The target is a PAS domain-containing protein from Gammaproteobacteria.

Target sequence: MSNTTQKHFIVEQFPLPTWVSDEKGLILFCNTECTKYWRDTSPPLFQQWLDFVYPADLEEVKNKWLDAIRLRSRIEFKCRLLHKTHYYRWCKISIQLSKYHESSQENEWFISFLDIDQDIQ

Starting nanobody binder, numbered sequentially along the chain: QVQLVESGGGLVQPGGSLRLSCAASGFTLSLFGASWVRQAPGEGFEWVSSISVLGITYDGDSAKGRFTTSRDDAKNTLYLQMSNLQPEDTGVYYCATPIVVSRGRAEISWGQGTQVTVSS

Computed backbone of the complex, before any changes:
Amino acid sequence: MSNTTQKHFIVEQFPLPTWVSDEKGLILFCNTECTKYWRDTSPPLFQQWLDFVYPADLEEVKNKWLDAIRLRSRIEFKCRLLHKTHYYRWCKISIQLSKYHESSQENEWFISFLDIDQDIQ
Amino acid sequence: QVQLVESGGGLVQPGGSLRLSCAASGFTLSLFGASWVRQAPGEGFEWVSSISVLGITYDGDSAKGRFTTSRDDAKNTLYLQMSNLQPEDTGVYYCATPIVVSRGRAEISWGQGTQVTVSS
């Protein structure tokens, strides 16, 4: 088994919905809690986690993501994400670099989110 | 009115090339990820290629090395440049994108498709 497979097994145990993403935003893995937020389409249309971001929030989220990648830093922020009900809901996003890969281009990023839409009223 | 219109399909010999276009109206295409999807006769849909909101493309296995997806923001149009076409590439090609249709709600918008036929 590869290190990537072992890391994805660990992320599967996380209590929050979590994507594993490469530096370009490609979704490499979506844990079980993530499936509560959407179901696969047929065919699957969403390849990158930024594709779930509400359009009005997109420019700010893009800039935060690119800064996190450049600075290799952990960030937290709020944005609206598309839910499987086809409505965008406010979520608190936490993004952090995985420490399991030595090559920067092989780096993986954990993107966890907490639905806070009820709290924002 | 939100609309996606594919064009550029046709009949081509094996090894040939085509450029498909997907013109978007009623919304700004670059605010969403967009995908090319195809359906061969009697089969389900197959994902071909996508472009992200960051402008980064991802290709399906059948498209790697042969197809290039791009977007022209000024023309609000998605493109699929196809080369070295083979008979198995025959099918109807669609562009698809999620769009906001009302306060905080999205739906997947599809075009009507454009036929690509590669004669063996």

Every structure and effect described here comes from computer prediction, not measurement.

## Mutant 1

How do S to V at position 30 and L to W at position 54 affect binding?

Prediction: Negative, strongly so. Binder S30 in CDR1 has no steady contact, while L54 in CDR2 rests against target L50 and K62. Tryptophan may be too bulky there, but the mutant cannot be placed reliably. The starting design remains the baseline, the best so far.

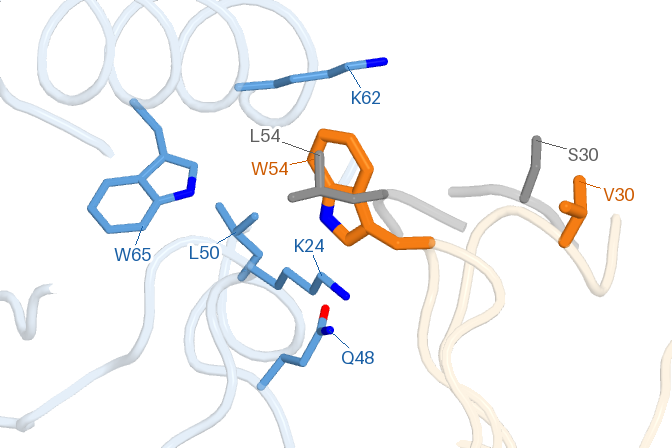
L to W at 54 and S to V at 30 near target L50 and K62, with old side chains gray, new ones orange and target residues blue. In every panel, a dashed line is a polar contact in that particular model; the text counts only contacts that most of the models share.

## Mutant 2

What happens to complex formation with Y to K at position 58, V to A at position 100 and R to L at position 105?

Prediction: It is heavily disfavoured. In the baseline, binder Y58 (CDR2) meets target L26 and Q48. In CDR3, V100 meets target Y54, P55 and Y88, and R105 meets target H86 and Y87. The mutant has no dependable binding mode, so the cause is unresolved.

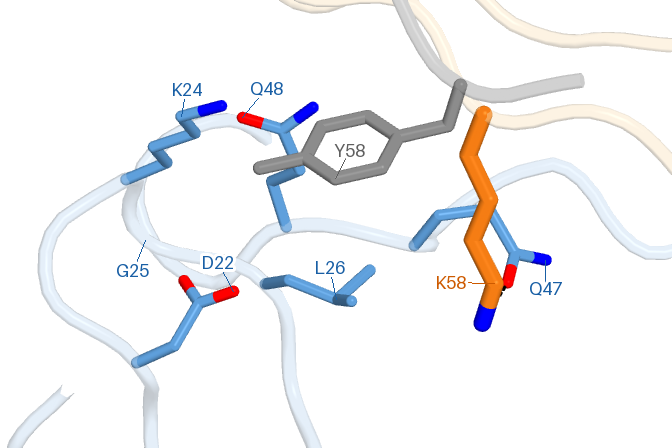
Y to K at 58 beside target L26, Q47 and Q48.

## Mutant 3

With V to I at position 53 and I to M at position 56, is the complex more or less stable?

Prediction: Less stable. Binder V53 sits against target L50 and L58, while I56 touches target K24 and hydrogen-bonds through its backbone to target Q48. Both edits keep these CDR2 positions hydrophobic, so shape may matter, though the new arrangement is uncertain.

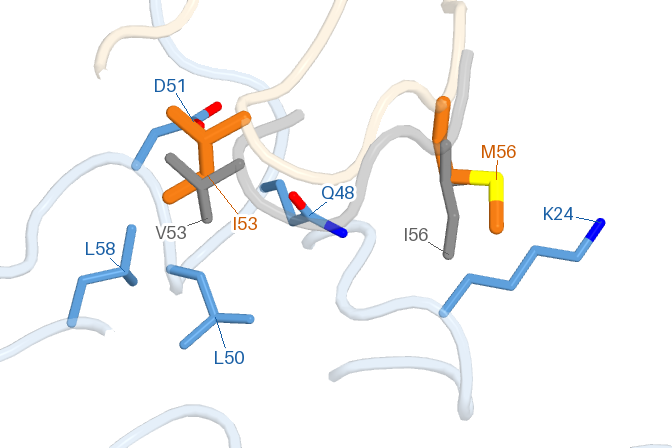
V to I at 53 and I to M at 56 near target K24, Q48, L50 and L58.

## Mutant 4

What is the effect on binding of L to I at position 31, R to T at position 105 and I to G at position 108?

Prediction: Strongly negative. Binder L31 only grazes target P55 and L58, but R105 lies against target H86 and Y87, and I108 against target L45 and F46. Glycine plausibly leaves that hydrophobic patch uncovered, although no trustworthy structure emerges to check this.

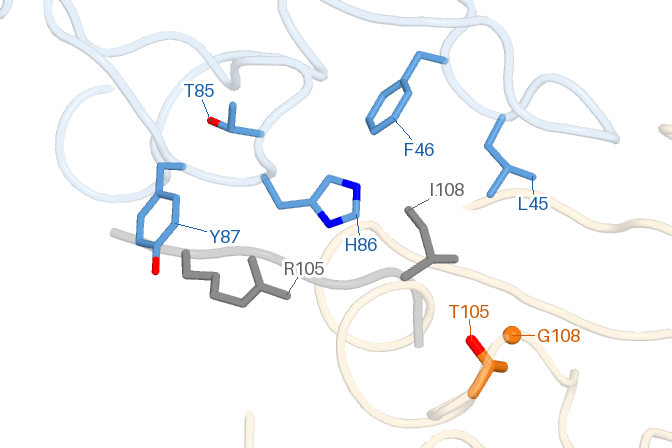
R to T at 105 and I to G at 108, overlaid on the baseline pose near target L45, F46, H86 and Y87.

## Mutant 5

How does complex formation respond to I to V at position 56 and P to I at position 98?

Prediction: It is favoured. Binder V56 keeps isoleucine's contacts. In CDR3, I98 retains proline's contact with target F46 and also reaches target L82, while framework W110 picks up target L45. Fuller hydrophobic packing is a likely reason, though neither edit is tried alone. This becomes the baseline.

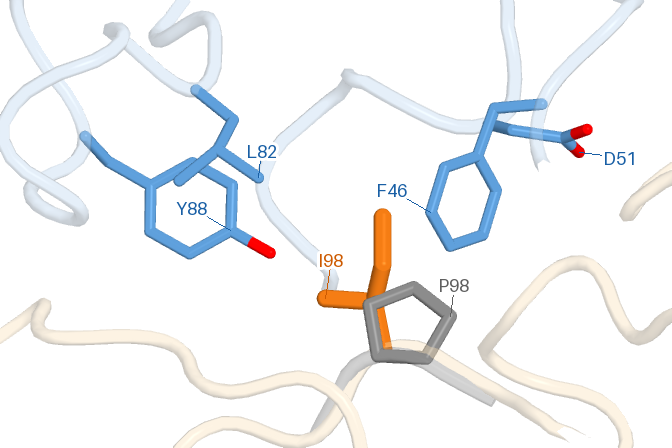
P to I at 98 beside target F46 and L82.

## Mutant 6

Would S to H at position 52 and V to Y at position 100 make the complex more or less stable?

Prediction: Much less stable. Binder S52 hydrogen-bonds to target Q48, and V100 nestles against target P55 and Y88. Large rings may crowd either site, but the mutant's placement is too uncertain to tell.

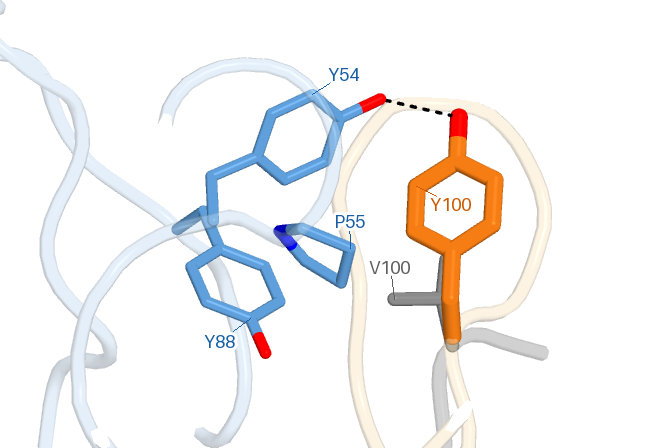
V to Y at 100 beside target Y54, P55 and Y88.

## Mutant 7

What do A to H at position 96 and R to E at position 105 do to binding?

Prediction: Negative, by a wide margin. Binder A96 touches target L45, and R105 leans on target Y87. The edits put a larger polar group beside a leucine and reverse a charge. Either could hurt, and no reliable complex emerges.

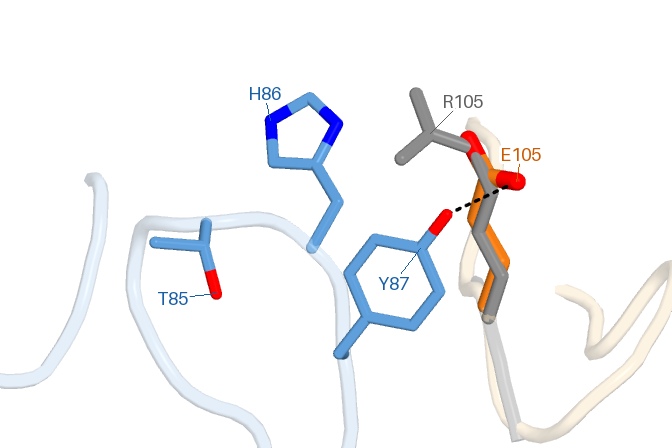
R to E at 105 near target H86 and Y87.

## Mutant 8

What is the outcome for complex formation of L to V at position 31, V to I at position 53 and T to Y at position 57?

Prediction: It is strongly disfavoured. Shortening binder L31 trades its contact with target P55 for a faint one with target L58, and framework V37 loses target P43. Binder I53 keeps valine's contacts, and position 57 has no steady partner before or after. These modest changes do not fully explain the drop.

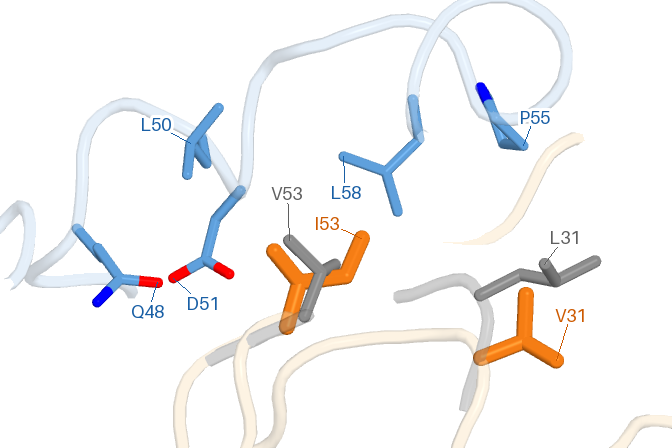
V to I at 53 and L to V at 31 near target L50, D51, P55 and L58.

## Mutant 9

Is the complex more or less stable with L to D at position 31, L to Y at position 54 and V to I at position 56?

Prediction: Far less stable. Binder D31 only brushes target P55, Y54 keeps target K62 but loses L50, and I56 loosens from target K24 and drops the hydrogen bond to Q48. Binder V53 also loses target L50 and its backbone bond to D51. Weakened CDR2 packing probably contributes.

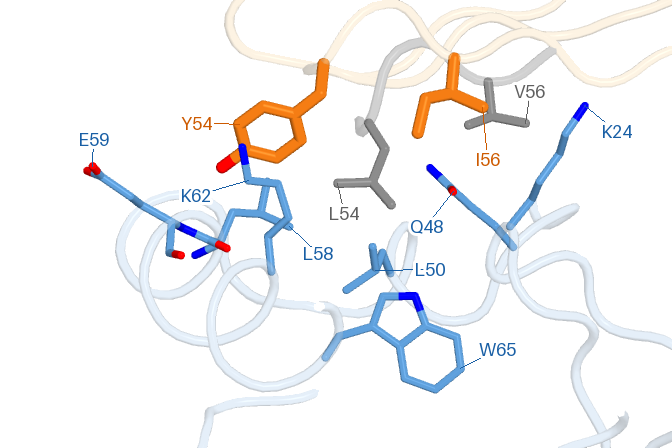
L to Y at 54 and V to I at 56 near target K24, Q48, L50 and K62.

## Mutant 10

What effect do A to S at position 34 and G to L at position 104 have on binding?

Prediction: Positive. Binder L104 keeps glycine's backbone hydrogen bond with target Y88 and adds side-chain packing against target Y54 and Y88, a natural match for leucine. Binder S34 just reaches target F46, where alanine had no steady contact. Elsewhere, binder I98 gains target F52, and A106 gains a backbone bond to target H86. Both edits enter the baseline.

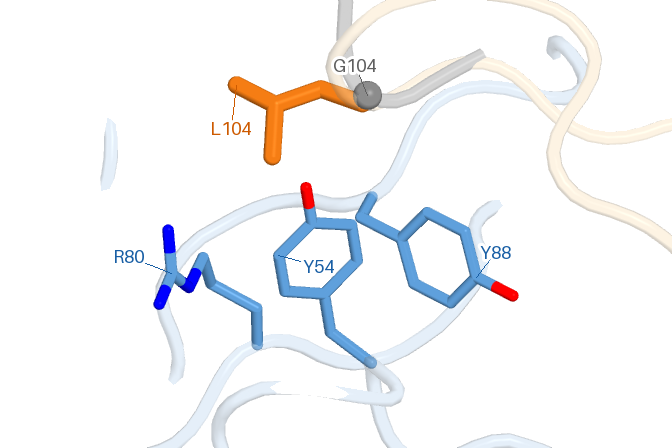
G to L at 104 beside target Y54, R80 and Y88.

## Mutant 11

How does complex formation fare with V to G at position 100, R to P at position 105 and I to L at position 108?

Prediction: It is heavily disfavoured. Binder V100 contacts target P55 and Y88, R105 contacts target Y87, and I108 contacts target L45 and F46. Proline at 105 could distort the stretch that pairs with the target's backbone, but the mutant yields no credible arrangement to confirm it.

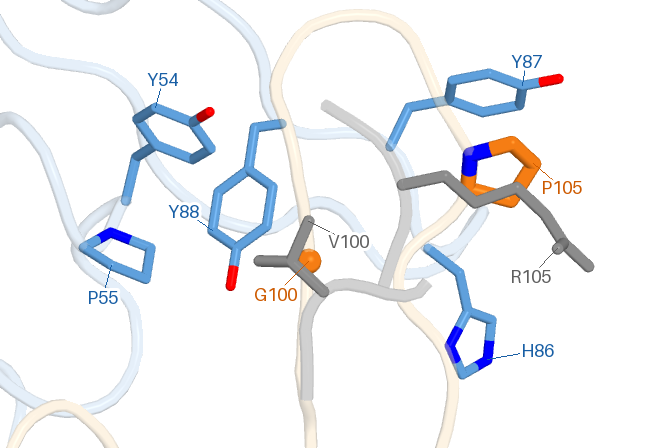
V to G at 100 and R to P at 105 near target P55, H86, Y87 and Y88.

## Mutant 12

If S to N at position 52 and Y to K at position 58 go in, is the complex more or less stable?

Prediction: Less stable. Binder N52 still bonds to target Q48, and K58 keeps target L26 while adding a hydrogen bond to Q47. However, binder S50 loses its hydrogen bond to the backbone of target L45, and V53 loses its own to target D51, which may outweigh the gain.

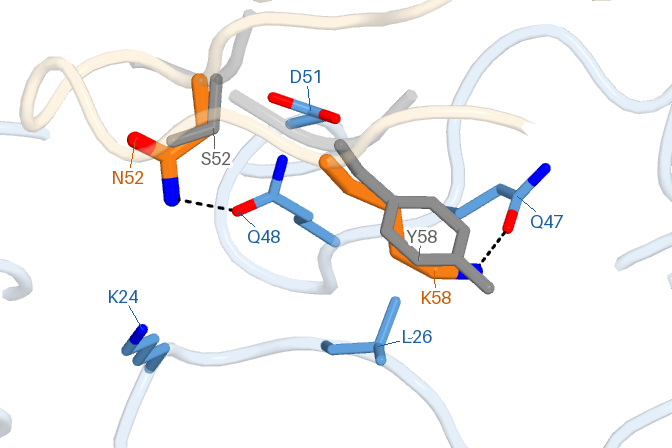
Y to K at 58 and S to N at 52 near target L26, Q47 and Q48.

## Mutant 13

How is binding affected by S to D at position 52, V to D at position 56 and V to P at position 100?

Prediction: Positive. Binder D52 preserves the hydrogen bond to target Q48. Yet binder D56 loses its bond to that residue and only skims target K24, while P100 gives up target P55 and Y88. Elsewhere, binder S50, V53 and E107 gain contacts with target Q47, D51 and H86 respectively, while binder L104, A106 and W110 lose some. The contacts do not clearly explain the improvement, though proline may stiffen CDR3 helpfully. All three edits join the baseline.

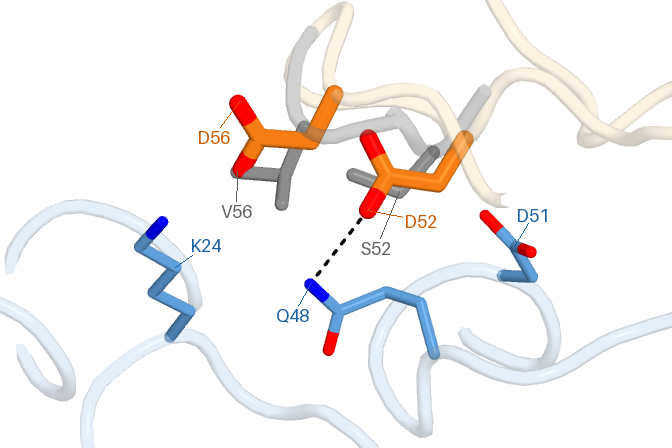
S to D at 52 and V to D at 56 near target K24, Q48 and D51.

## Mutant 14

What do P to V at position 100 and S to R at position 102 mean for complex formation?

Prediction: It is disfavoured. Binder V100 restores packing against target Y54, P55 and Y88, while position 102 still has no steady partner. The binder shifts, and its D52 forms a salt bridge with target K62. Meanwhile binder L31 and F32 lose target P55, and S35 loses packing with target L45, so the gains seem to come at CDR1's expense.

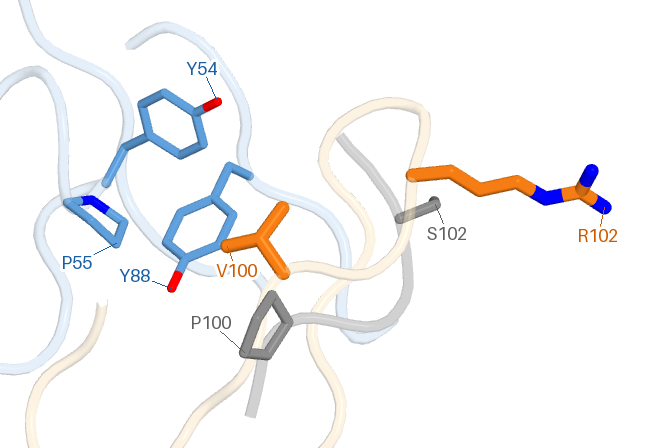
P to V at 100 and S to R at 102 near target Y54, P55 and Y88.

## Mutant 15

Do F to Q at position 32, R to D at position 103 and R to Q at position 105 leave the complex more or less stable?

Prediction: Much less stable. Binder D103 keeps the backbone bond to target Y54, and Q105 adds contact with target H86 and a hydrogen bond to Y87. But binder Q32 hardly reaches target P55, which L31 also loses, and other contacts reshuffle. Uncovering that proline may be costly, as may removing positive charge.

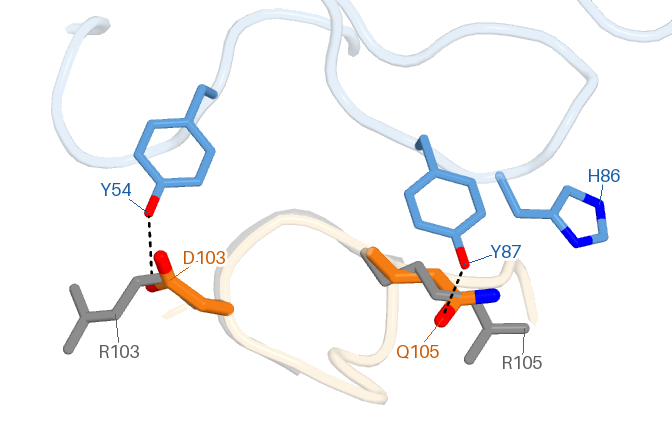
R to Q at 105 and R to D at 103 near target Y54, H86 and Y87.

## The resulting design

Mutant 13 is the overall best, predicted to bind far better than the start. It carries S34, D52, D56, I98, P100 and L104, and its modelled interface is confident.

Final sequence: QVQLVESGGGLVQPGGSLRLSCAASGFTLSLFGSSWVRQAPGEGFEWVSSIDVLGDTYDGDSAKGRFTTSRDDAKNTLYLQMSNLQPEDTGVYYCATIIPVSRLRAEISWGQGTQVTVSS

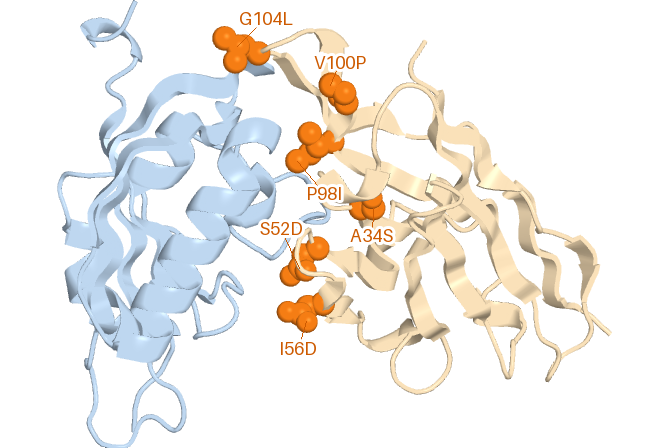
The whole final complex, with the target pale blue, the binder pale orange and side chains that differ from the start as orange spheres.

## What the predictions favor

Because the edits come in groups, these preferences are inferences. The predictions favor hydrophobic binder side chains over the target's nonpolar patches: L31 and F32 on target P55, V53 and L54 on target L50, I98 on target F46, F52 and L82, L104 on target Y54, and I108 on target W38 and F46. Binder Y58 covers target L26, and framework F45 and W47 cover target P43.

Small polar side chains suit binder positions 35, 50 and 52, which hydrogen-bond to the target's L45 backbone, Q47 and Q48. The binder backbone at 104 and 106 pairs with target Y88 and H86. Between them, arginine is the safest choice at 105, since every mutant replacing it fares far worse.

The predictions argue against large rings at binder positions 52 and 54, polar replacements at 31 and 32, and glycine at 108. They also caution against chasing individual contacts: proline at 100 has no steady partner, yet belongs to the best design.